# Side-chain substitutions in an antibody Fv against an HTH LytTR-type domain-containing protein

The target was an HTH LytTR-type domain-containing protein from Bacteroidota.

Target sequence: MDNFLNIQKPNIENGLISVRLNGRINFIKTSDLILLNSDLNYTEMHLVGGKKIVSSRTLLLFEGALKPDQNFIRANRSQLINVNHIQNLIFSQKSKRILLSNGEIIAVSRRKFPMVENHLKSTRL

Starting Fv, each chain numbered sequentially: VH: QVQLVQSGAEVKKPGSSVKVSCKASGGTFRTQSFSWVRQAPGQGLEWMGGIILYLGRTNYAQKFQGRVTITADESTSTAYMELSSLRSEDTAVYYCARSDFLKPYFDFWGQGTLVTVSS VL: DIQMTQSPSSLSASVGDRVTITCRASQSSNYVVNWYQQKPGKAPKLLIYADDNLYSGVPSRFSGSGSGTDFTLTISSLQPEDFATYYCQQFGYSALTFGQGTKVEIK

Co-folded model of the target and the binder:
Amino acid sequence: MDNFLNIQKPNIENGLISVRLNGRINFIKTSDLILLNSDLNYTEMHLVGGKKIVSSRTLLLFEGALKPDQNFIRANRSQLINVNHIQNLIFSQKSKRILLSNGEIIAVSRRKFPMVENHLKSTRL
Amino acid sequence: QVQLVQSGAEVKKPGSSVKVSCKASGGTFRTQSFSWVRQAPGQGLEWMGGIILYLGRTNYAQKFQGRVTITADESTSTAYMELSSLRSEDTAVYYCARSDFLKPYFDFWGQGTLVTVSS
Amino acid sequence: DIQMTQSPSSLSASVGDRVTITCRASQSSNYVVNWYQQKPGKAPKLLIYADDNLYSGVPSRFSGSGSGTDFTLTISSLQPEDFATYYCQQFGYSALTFGQGTKVEIK
């Protein structure tokens, strides 16, 4: 067994999230994170430039670690989004959807959509 | 309240460049996006490209990639479109159009700028 | 880039007629379709956004519908001021495309 135990959970400091990937600690700019998808027990991180990173950590751990950033909102059961990567809000009586800067369209639950809208109103762009 | 005022008509020779301005008043400039749409005489609307200020991203229609440059100046609340290597087929009215923060549609348009390319 | 094909290219109708203009996208996507009206010498005006939403201040005789690749603008009772050219527009994340336009002439 390796003599130092790297048990670091995802953690945020100075606009960087530290995450254990392939046995190493990696630092990712939170501003580069567009979307985090739950894939069973894995989290797929979608970054700017079309890059994707898969972590063995759950979406719930990432949600907790990113909470201090305040720009990440749980849009539904499987997806955490960065509000600074929202390109368009698409809403009708039939559905609430978000278009992200990478072209992905995310369904937003009826309960969460007002929270997303309020969050965007409170950010100073 | 939102108003888009474009620069005046231009007459250009083939091979030259034109830069059209679009001054926006009303709303918060940096939370908007601006597109350029042209219309040749008797023809339909053609999207050339746009700038999404709140994402810092510029997109171009494939047809115009390499000839068009779209920029913005927040200090003057002005968007610009520059088209290079002009040809007679570029004779058209050039519109700027804006989308408000996060809106997937053009709700305000400039008055249009006629650019005539002739020898 | 997605191509948008409008039909018909022109039509003539009487005041009070129901008018239907169709627009077909070259591929199915989750993008939205908007509709604009343009009168001669004027900039376009937004009528319908995101497939089926009536823009503020637009008369209720205008409606939009459709999904996937097929989209429709309907004018339920044509008025004299509705003489214009109508454009559909696909609004995507990196590219936008207008249809060729439909000229509506009043008999």
């Amino acid at each position: 067994m390796d003599n130092f135990l790297n048990i670091q959970k995802p953690n945020i400091e100075n606009g960087l999230i530290s995450v254990r990937l392939n046995g190493r600690i990696n630092f990712i700019k939170t501003s580069d994170l567009i979307l985090l998808n739950s894939d069973l027990n894995y989290t797929e991180m979608h970054l700017v430039g079309g890059k994707k990173i898969v972590s063995s950590r759950t979406l719930l751990l990432f949600e907790g670690a990113l909470k201090p950033d305040q720009n990440f909102i749980r849009a539904n059961r499987s997806q955490l989004i960065n509000v600074n990567h929202i390109q368009n809000l698409i809403f009708s009586q039939k559905s609430k959807r978000i278009l992200l800067s990478n072209g992905e369209i995310i369904a937003v639950s009826r309960r969460k959509f007002p929270m997303v809208e309020n969050h965007l109103k409170s950010t100073r762009l | 309240q939102v108003q888009l005022v474009q620069s005046g008509a231009e007459v250009k020779k083939p091979g030259s460049s034109v830069k059209v301005s679009c001054k926006a008043s009303g709303g918060t400039f940096r939370t908007q996006s601006f597109s350029w749409v042209r219309q040749a005489p008797g023809q339909g609307l053609e999207w050339m490209g746009g700038i999404i200020l709140y994402l810092g991203r510029t997109n171009y229609a494939q047809k115009f990639q390499g000839r068009v440059t779209i920029t913005a100046d927040e200090s003057t609340s002005t968007a610009y479109m520059e088209l290079s290597s002009l040809r007679s087929e570029d004779t058209a009215v050039y519109y700027c159009a804006r989308s408000d923060f996060l809106k997937p549609y053009f709700d305000f348009w400039g008055q249009g700028t006629l650019v005539t390319v002739s020898s | 880039d997605i191509q948008m094909t409008q039909s018909p290219s022109s039509l003539s109708a009487s005041v009070g007629d129901r008018v239907t203009i169709t627009c077909r996208a070259s591929q199915s996507s989750n993008y939205v379709v908007n509709w604009y009206q343009q009168k001669p010498g004027k900039a376009p005006k937004l009528l319908i956004y995101a497939d089926d939403n009536l823009y503020s201040g637009v008369p209720s005789r205008f409606s939009g519908s459709g999904s996937g690749t097929d989209f429709t603008l309907t004018i339920s009772s044509l008025q004299p001021e509705d003489f214009a050219t109508y454009y559909c527009q696909q609004f995507g994340y990196s590219a936008l495309t207008f249809g060729q336009g439909t000229k509506v002439e009043i008999k």

All structures were predicted, and all effects on binding were computed from them rather than measured.

## The heavy-chain loops

The first mutant combined heavy R to Y at position 57 with heavy L to I at position 102. Heavy R57, in CDR-H2, hydrogen-bonded to the backbone of target S101. Heavy L102, in CDR-H3, paired its backbone with target L89 and lay against I86, N88, L89 and L120. With these substitutions, binding would probably be severely compromised relative to the starting baseline. No reliable pose emerged to show which was responsible.

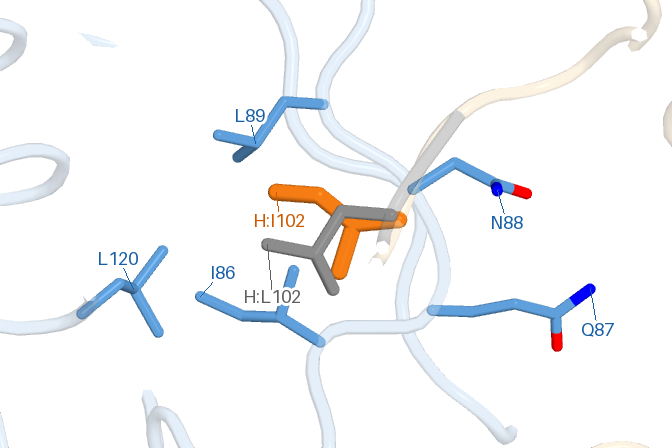
Heavy L to I at position 102, overlaid on the earlier pose near target N88, L89 and L120, with the old side chain gray, the new one orange and target residues blue. Here and below, any dashes link polar atoms that lie close in one sampled model; the discussion ignores those that don't recur across predictions.

The next mutant carried heavy I to D at position 52, L to Y at 55, L to P at 102 and P to F at 104. Heavy I52 and L55 rested on target Q87, while heavy L102 and P104 met target N88. The prediction was far worse, and the complex could not be modelled with confidence. Proline lacks an amide hydrogen, so it may have disrupted the backbone pairing with target L89.

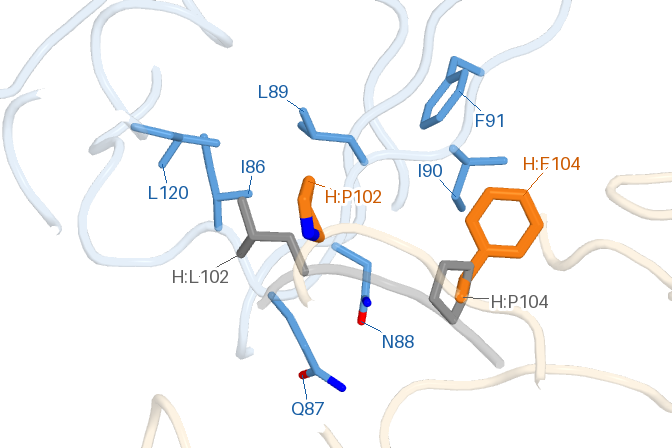
Heavy L to P at position 102 and P to F at 104, beside target I86 to F91 and L120.

Heavy R to S at position 30 was paired with light G to S at position 92. The arginine lay against target L125, and the glycine grazed target Q87. In the calculations, this mutant bound much less favorably than the baseline. Its placement was uncertain, and such modest original contacts did not explain the loss.

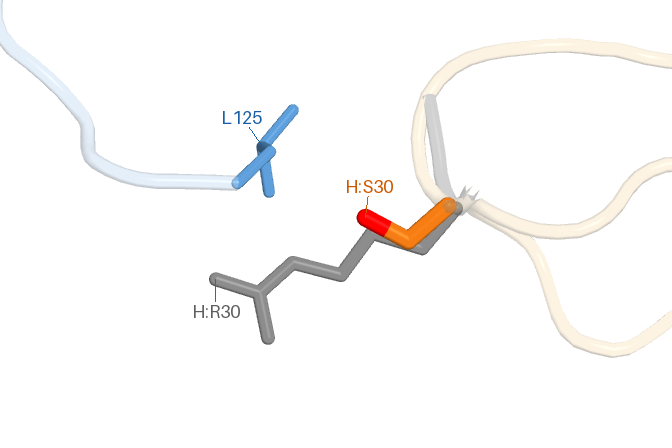
Heavy R to S at position 30, overlaid on the earlier pose near target L125.

Heavy I to H at position 52 and Y to L at 54 altered CDR-H2. Both original residues contacted target Q87, the tyrosine also hydrogen-bonding to its backbone. The pair was expected to make binding far weaker. Without a dependable pose, the cause remained open.

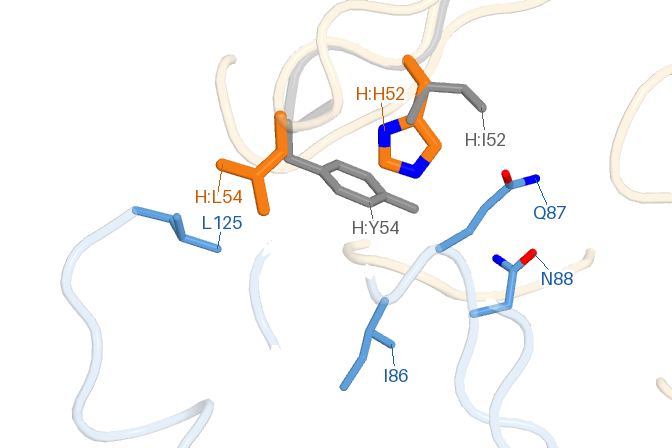
Heavy I to H at position 52 and Y to L at 54, overlaid on the earlier pose near target Q87, N88 and L125.

## Heavy and light loops around target Q87 and N88

Light Y to F at position 31 and F to R at 91 replaced aromatics that only brushed target I105 and N88, respectively. So altered, the binder might well hold the target much less avidly. No trustworthy pose was found, although arginine may have been a poor substitute for a hydrophobic ring near the junction of the two variable domains.

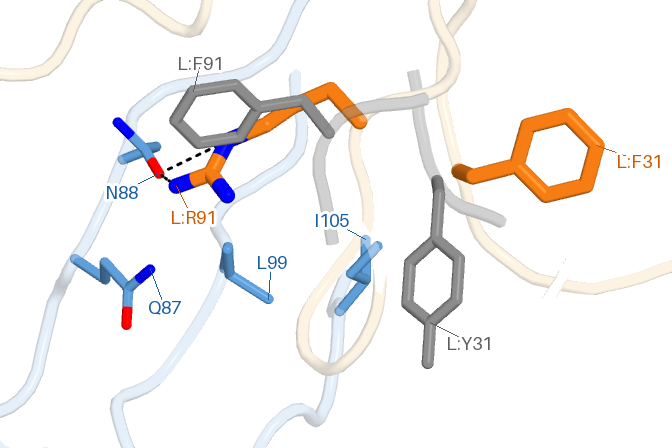
Light Y to F at position 31 and F to R at 91, with target N88, L99 and I105.

Heavy R to Y at position 57 returned, now with light F to Y at position 91. The arginine bonded to target S101, and the phenylalanine skimmed target N88. Binding would probably be badly impaired, and again the pose was unresolved. Recurrence cast suspicion on heavy Y57, but it was never tested alone.

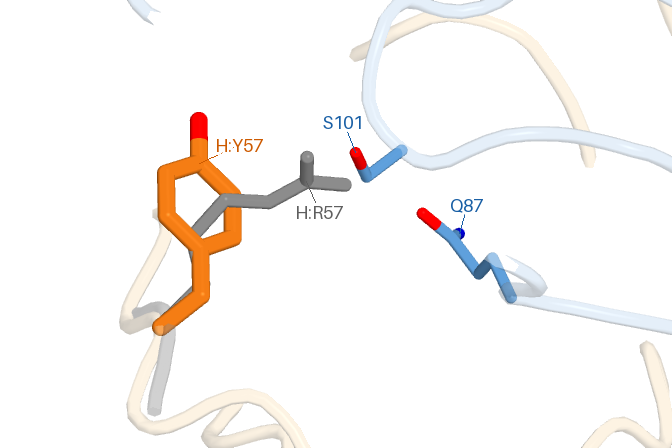
Heavy R to Y at position 57, overlaid on the earlier pose near target Q87 and S101.

Another mutant joined heavy Y to N at position 54 and F to W at 101 with light N to G at position 30 and D to E at 51. Heavy Y54 bonded to target Q87, heavy F101 touched target L125, light N30 met target R97 and I105, and light D51 had no stable partner. The prediction was better, and all four entered the baseline.

Heavy W101 spread across target L120, K121 and R124 of the terminal helix, as well as L125. Light E51 formed a salt bridge with target R97. The broader ring and longer acid plausibly outweighed the contacts surrendered by CDR-H2 and light position 30, though neither was isolated.

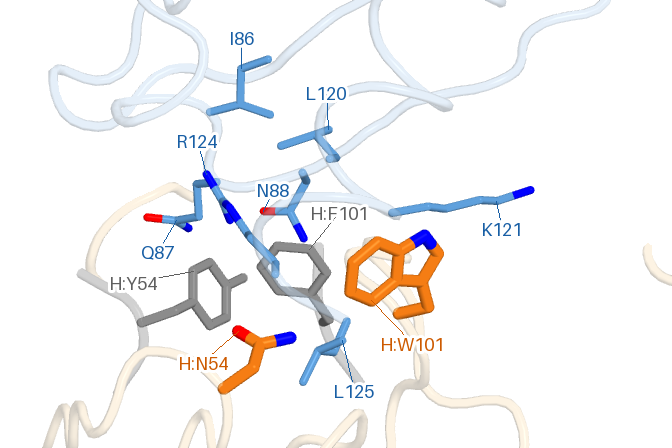
Heavy F to W at position 101 and Y to N at 54, with target Q87, L120, K121, R124 and L125.

## CDR-L2 and target F91 to R97

Heavy P to I at position 104 accompanied light G to L at position 30, E to Q at 51 and N to S at 53. Heavy P104 rested on target N88, and light G30 grazed target L99 and G103. Light E51 held the salt bridge, while light N53 bonded to the backbone of target F91 and Q93. The modelled mutant bound far less favorably than the baseline.

Light Q51 and L30 found no lasting partner, and heavy W101 lost target L125. New contacts, including a salt bridge from light D52 to target K94, did not compensate. Neutralizing the acid opposite target R97 was a likely contributor.

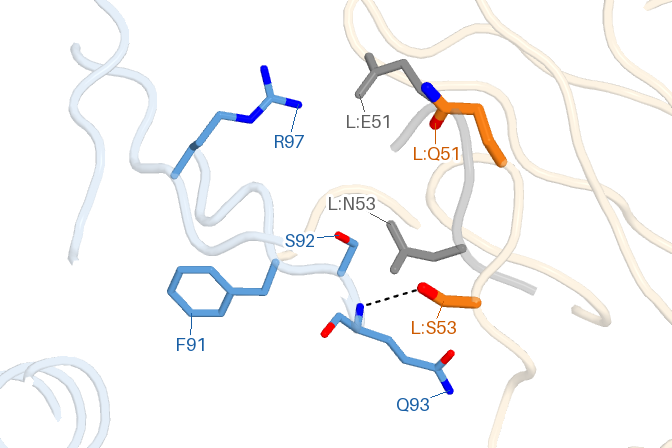
Light E to Q at position 51 and N to S at 53, facing target F91, S92, Q93 and R97.

Heavy L to I at position 102 was next combined with light V to A at position 32, Y to N at 49 and D to T at 52. Heavy L102 paired with target L89. The light residues, in order, touched target I90, grazed F91, and hydrogen-bonded to S92 and Q93. Predicted binding was about the same, and the baseline was retained.

Heavy I102 preserved the backbone bonds, light A32 still reached target I90, and light T52 kept a bond to target Q93. Conserving these contacts probably explained the tolerance, which also suggested that isoleucine alone had not undone the first mutant.

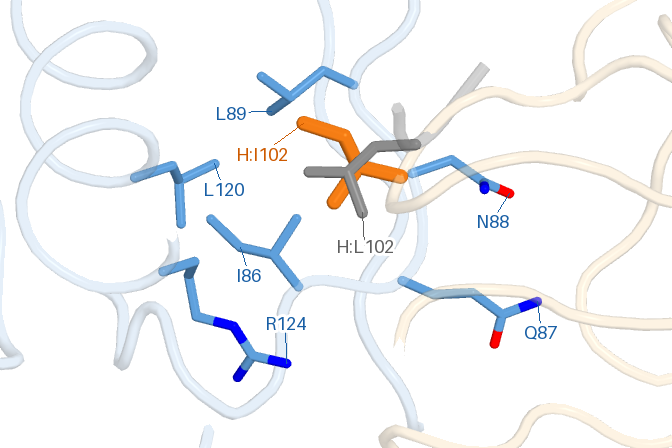
Heavy L to I at position 102, beside target N88, L89 and L120.

The following mutant carried light G to K at position 30, E to Y at 51, N to S at 53 and F to Y at 91. Light G30 and F91 skimmed target L99, light E51 paired with target R97, and light N53 bonded to the target backbone. This binder might well engage the target far less avidly. Light K30 reached target G103, but light Y51 and S53 made only glancing contacts, so the lost polar bonds were the probable cost.

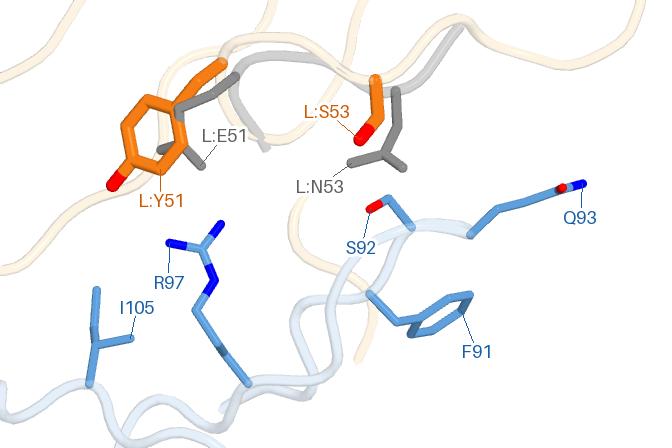
Light E to Y at position 51 and N to S at 53, near target S92, R97 and I105.

Heavy T to L at position 31 came with light N to A at position 53. The threonine brushed target L125, and the asparagine bonded to target F91 and Q93. Binding would probably be improved, and both were carried forward.

Neither new side chain made much contact. Instead, heavy I52 and L55 regained target Q87, and heavy R57 bonded to target S101, suggesting that the Fv had settled slightly differently. The hydrogen bonds of light N53 appeared dispensable, shifting suspicion in the preceding mutant toward light position 51.

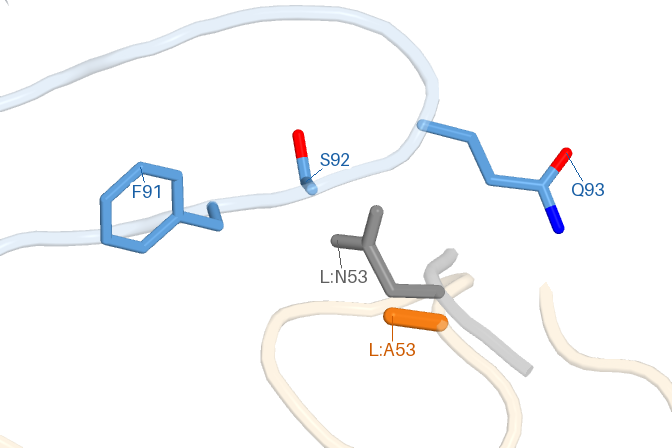
Light N to A at position 53, beside target F91, S92 and Q93.

Heavy L to N at position 31 was tested with light A to I at position 50, E to R at 51 and G to R at 92. Heavy L31 grazed target R124. The light residues, in order, lay against target S92, paired with R97, and skimmed Q87 and L99. The computed result was far worse, with no credible pose. An arginine facing target R97 would be expected to turn attraction into repulsion.

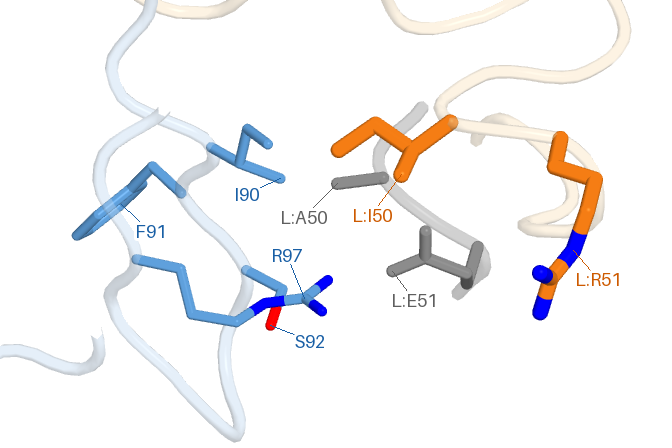
Light A to I at position 50 and E to R at 51, with target I90, S92 and R97.

Light G to V at position 30 and A to N at 50 enlarged two small residues. The glycine lay loosely by target L99, G103 and I105, and the alanine sat against target S92. In the model, this mutant bound less favorably than the baseline. The Fv adopted a different pose, with the backbone of light N50 bonding to target K94. The added bulk may not have fitted the previous arrangement.

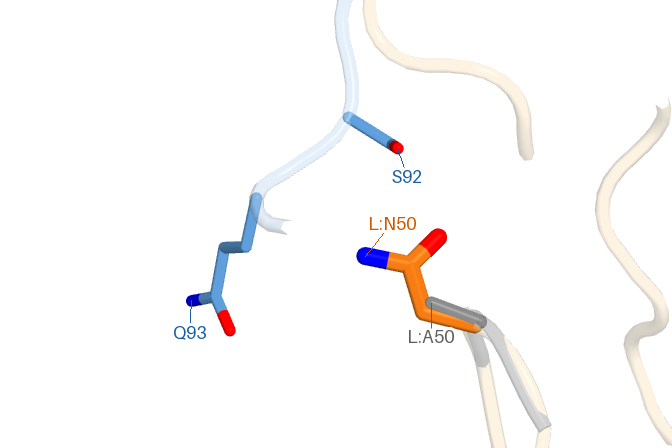
Light A to N at position 50, with the old binder overlaid on the new pose near target S92 and Q93.

## CDR-L3 and the other contact loops

Heavy L to I at position 31, N to R at 54 and R to S at 57 were combined with light Y to E at position 93. Heavy L31 and N54 brushed target R124, heavy R57 bonded to target S101, and light Y93 covered target L99 and S101 to G103. The set was predicted to weaken binding.

Heavy I31 met target R124, and heavy R54 bonded to the backbone of target I86 and Q87. However, heavy S57 lost contact and light E93 retained only target N102 and G103. Giving up the ring over target L99 may have outweighed the gains.

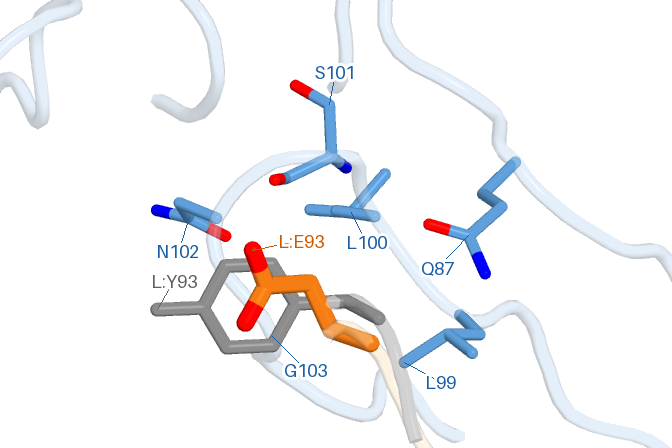
Light Y to E at position 93, with target Q87 and L99 to G103.

Light Y to F at position 31 and G to S at 92 were then brought together. The tyrosine grazed target I105, and the glycine grazed target Q87 and L99. With both, the binder might well grip the target more avidly, and this mutant became the baseline.

The new residues remained marginal contacts, but light Y93 gained target Q87 and L100 while releasing N102. Serine may have restrained CDR-L3 and repositioned that ring, although its share could not be separated. Both substitutions had appeared in poorly rated mutants, so their companions or the background evidently mattered.

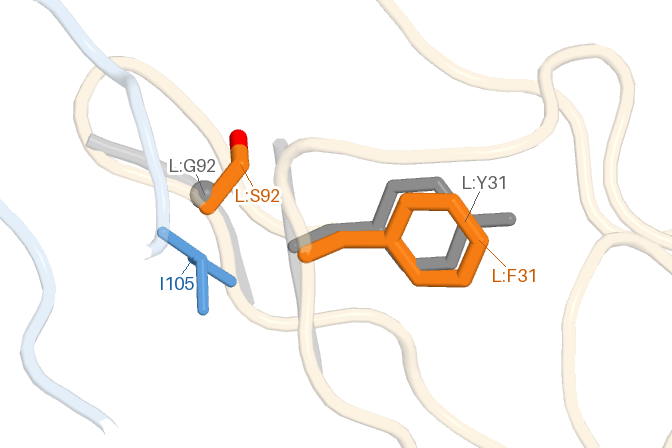
Light Y to F at position 31 and G to S at 92, shown with target I105.

Heavy I to L at position 52 accompanied light A to P at position 50, E to R at 51 and Y to Q at 93. These residues respectively contacted target Q87, S92, R97 and the patch around L99. Binding would probably be greatly compromised. No firm pose was obtained, but charge reversal and loss of the aromatic ring were both plausible causes.

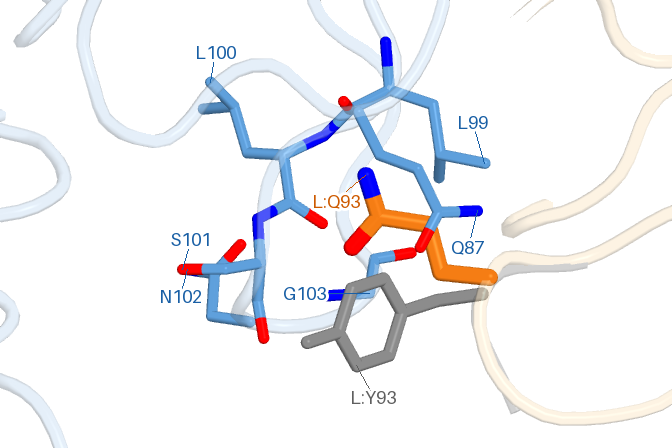
Light Y to Q at position 93, overlaid on the earlier pose near target Q87 and L99 to G103.

Heavy W to E at position 101 was paired with light E to T at position 51. The tryptophan lay along the target's terminal helix, and the glutamate paired with target R97. The prediction was far worse. Neither replacement kept a stable contact, and the light chain also lost contacts with target S92 and Q93. Despite nearby target K121 and R124, the helix seemed to favor a broad ring over an acid.

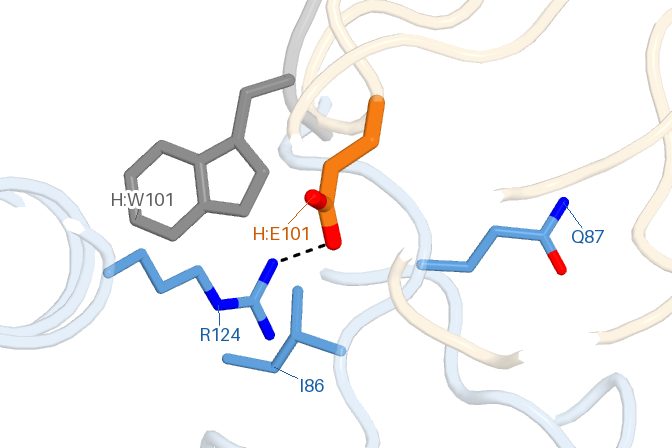
Heavy W to E at position 101, with the old binder overlaid on the new pose near target I86, Q87 and R124.

## What the target asked of a binder

The best design had a confidently modelled interface and was predicted to bind far better than the start. It carried heavy L31, N54 and W101, and light G30, F31, E51, A53 and S92.

Final sequence: VH: QVQLVQSGAEVKKPGSSVKVSCKASGGTFRLQSFSWVRQAPGQGLEWMGGIILNLGRTNYAQKFQGRVTITADESTSTAYMELSSLRSEDTAVYYCARSDWLKPYFDFWGQGTLVTVSS VL: DIQMTQSPSSLSASVGDRVTITCRASQSSGFVVNWYQQKPGKAPKLLIYAEDALYSGVPSRFSGSGSGTDFTLTISSLQPEDFATYYCQQFSYSALTFGQGTKVEIK

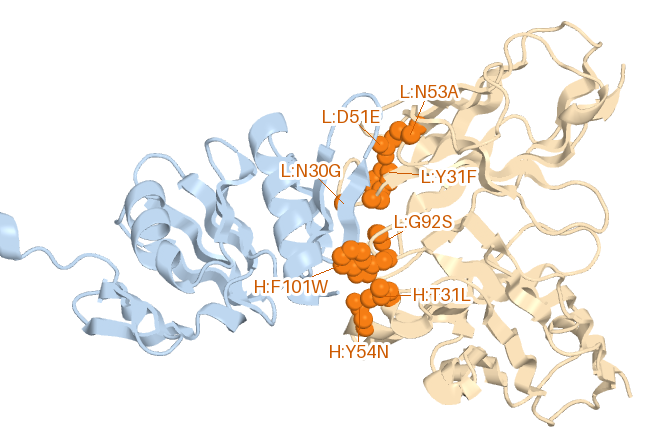
The final complex, with the target pale blue, the binder pale orange and side chains differing from the start as orange spheres.

Because substitutions always came in groups, the preference at each position remained an inference. The predictions favored a large aromatic at heavy 101 against target L120, K121, R124 and L125. Beside it, they favored leucine or isoleucine at heavy 102, with its backbone free to bond to target N88 and L89. Around target Q87, they favored keeping heavy I52, L55 and R57.

On the light chain, they favored glutamate at 51 opposite target R97, since every mutant replacing it fared far worse. They also favored tyrosine at 93 over target Q87 and L99 to G103, phenylalanine at 91 against target L99, and small residues at 30, 50 and 53.

The modelling argued against a neutral or positive residue at light 51, polar replacements for heavy W101 or light Y93, proline at heavy 102, and added bulk at light 30 and 50.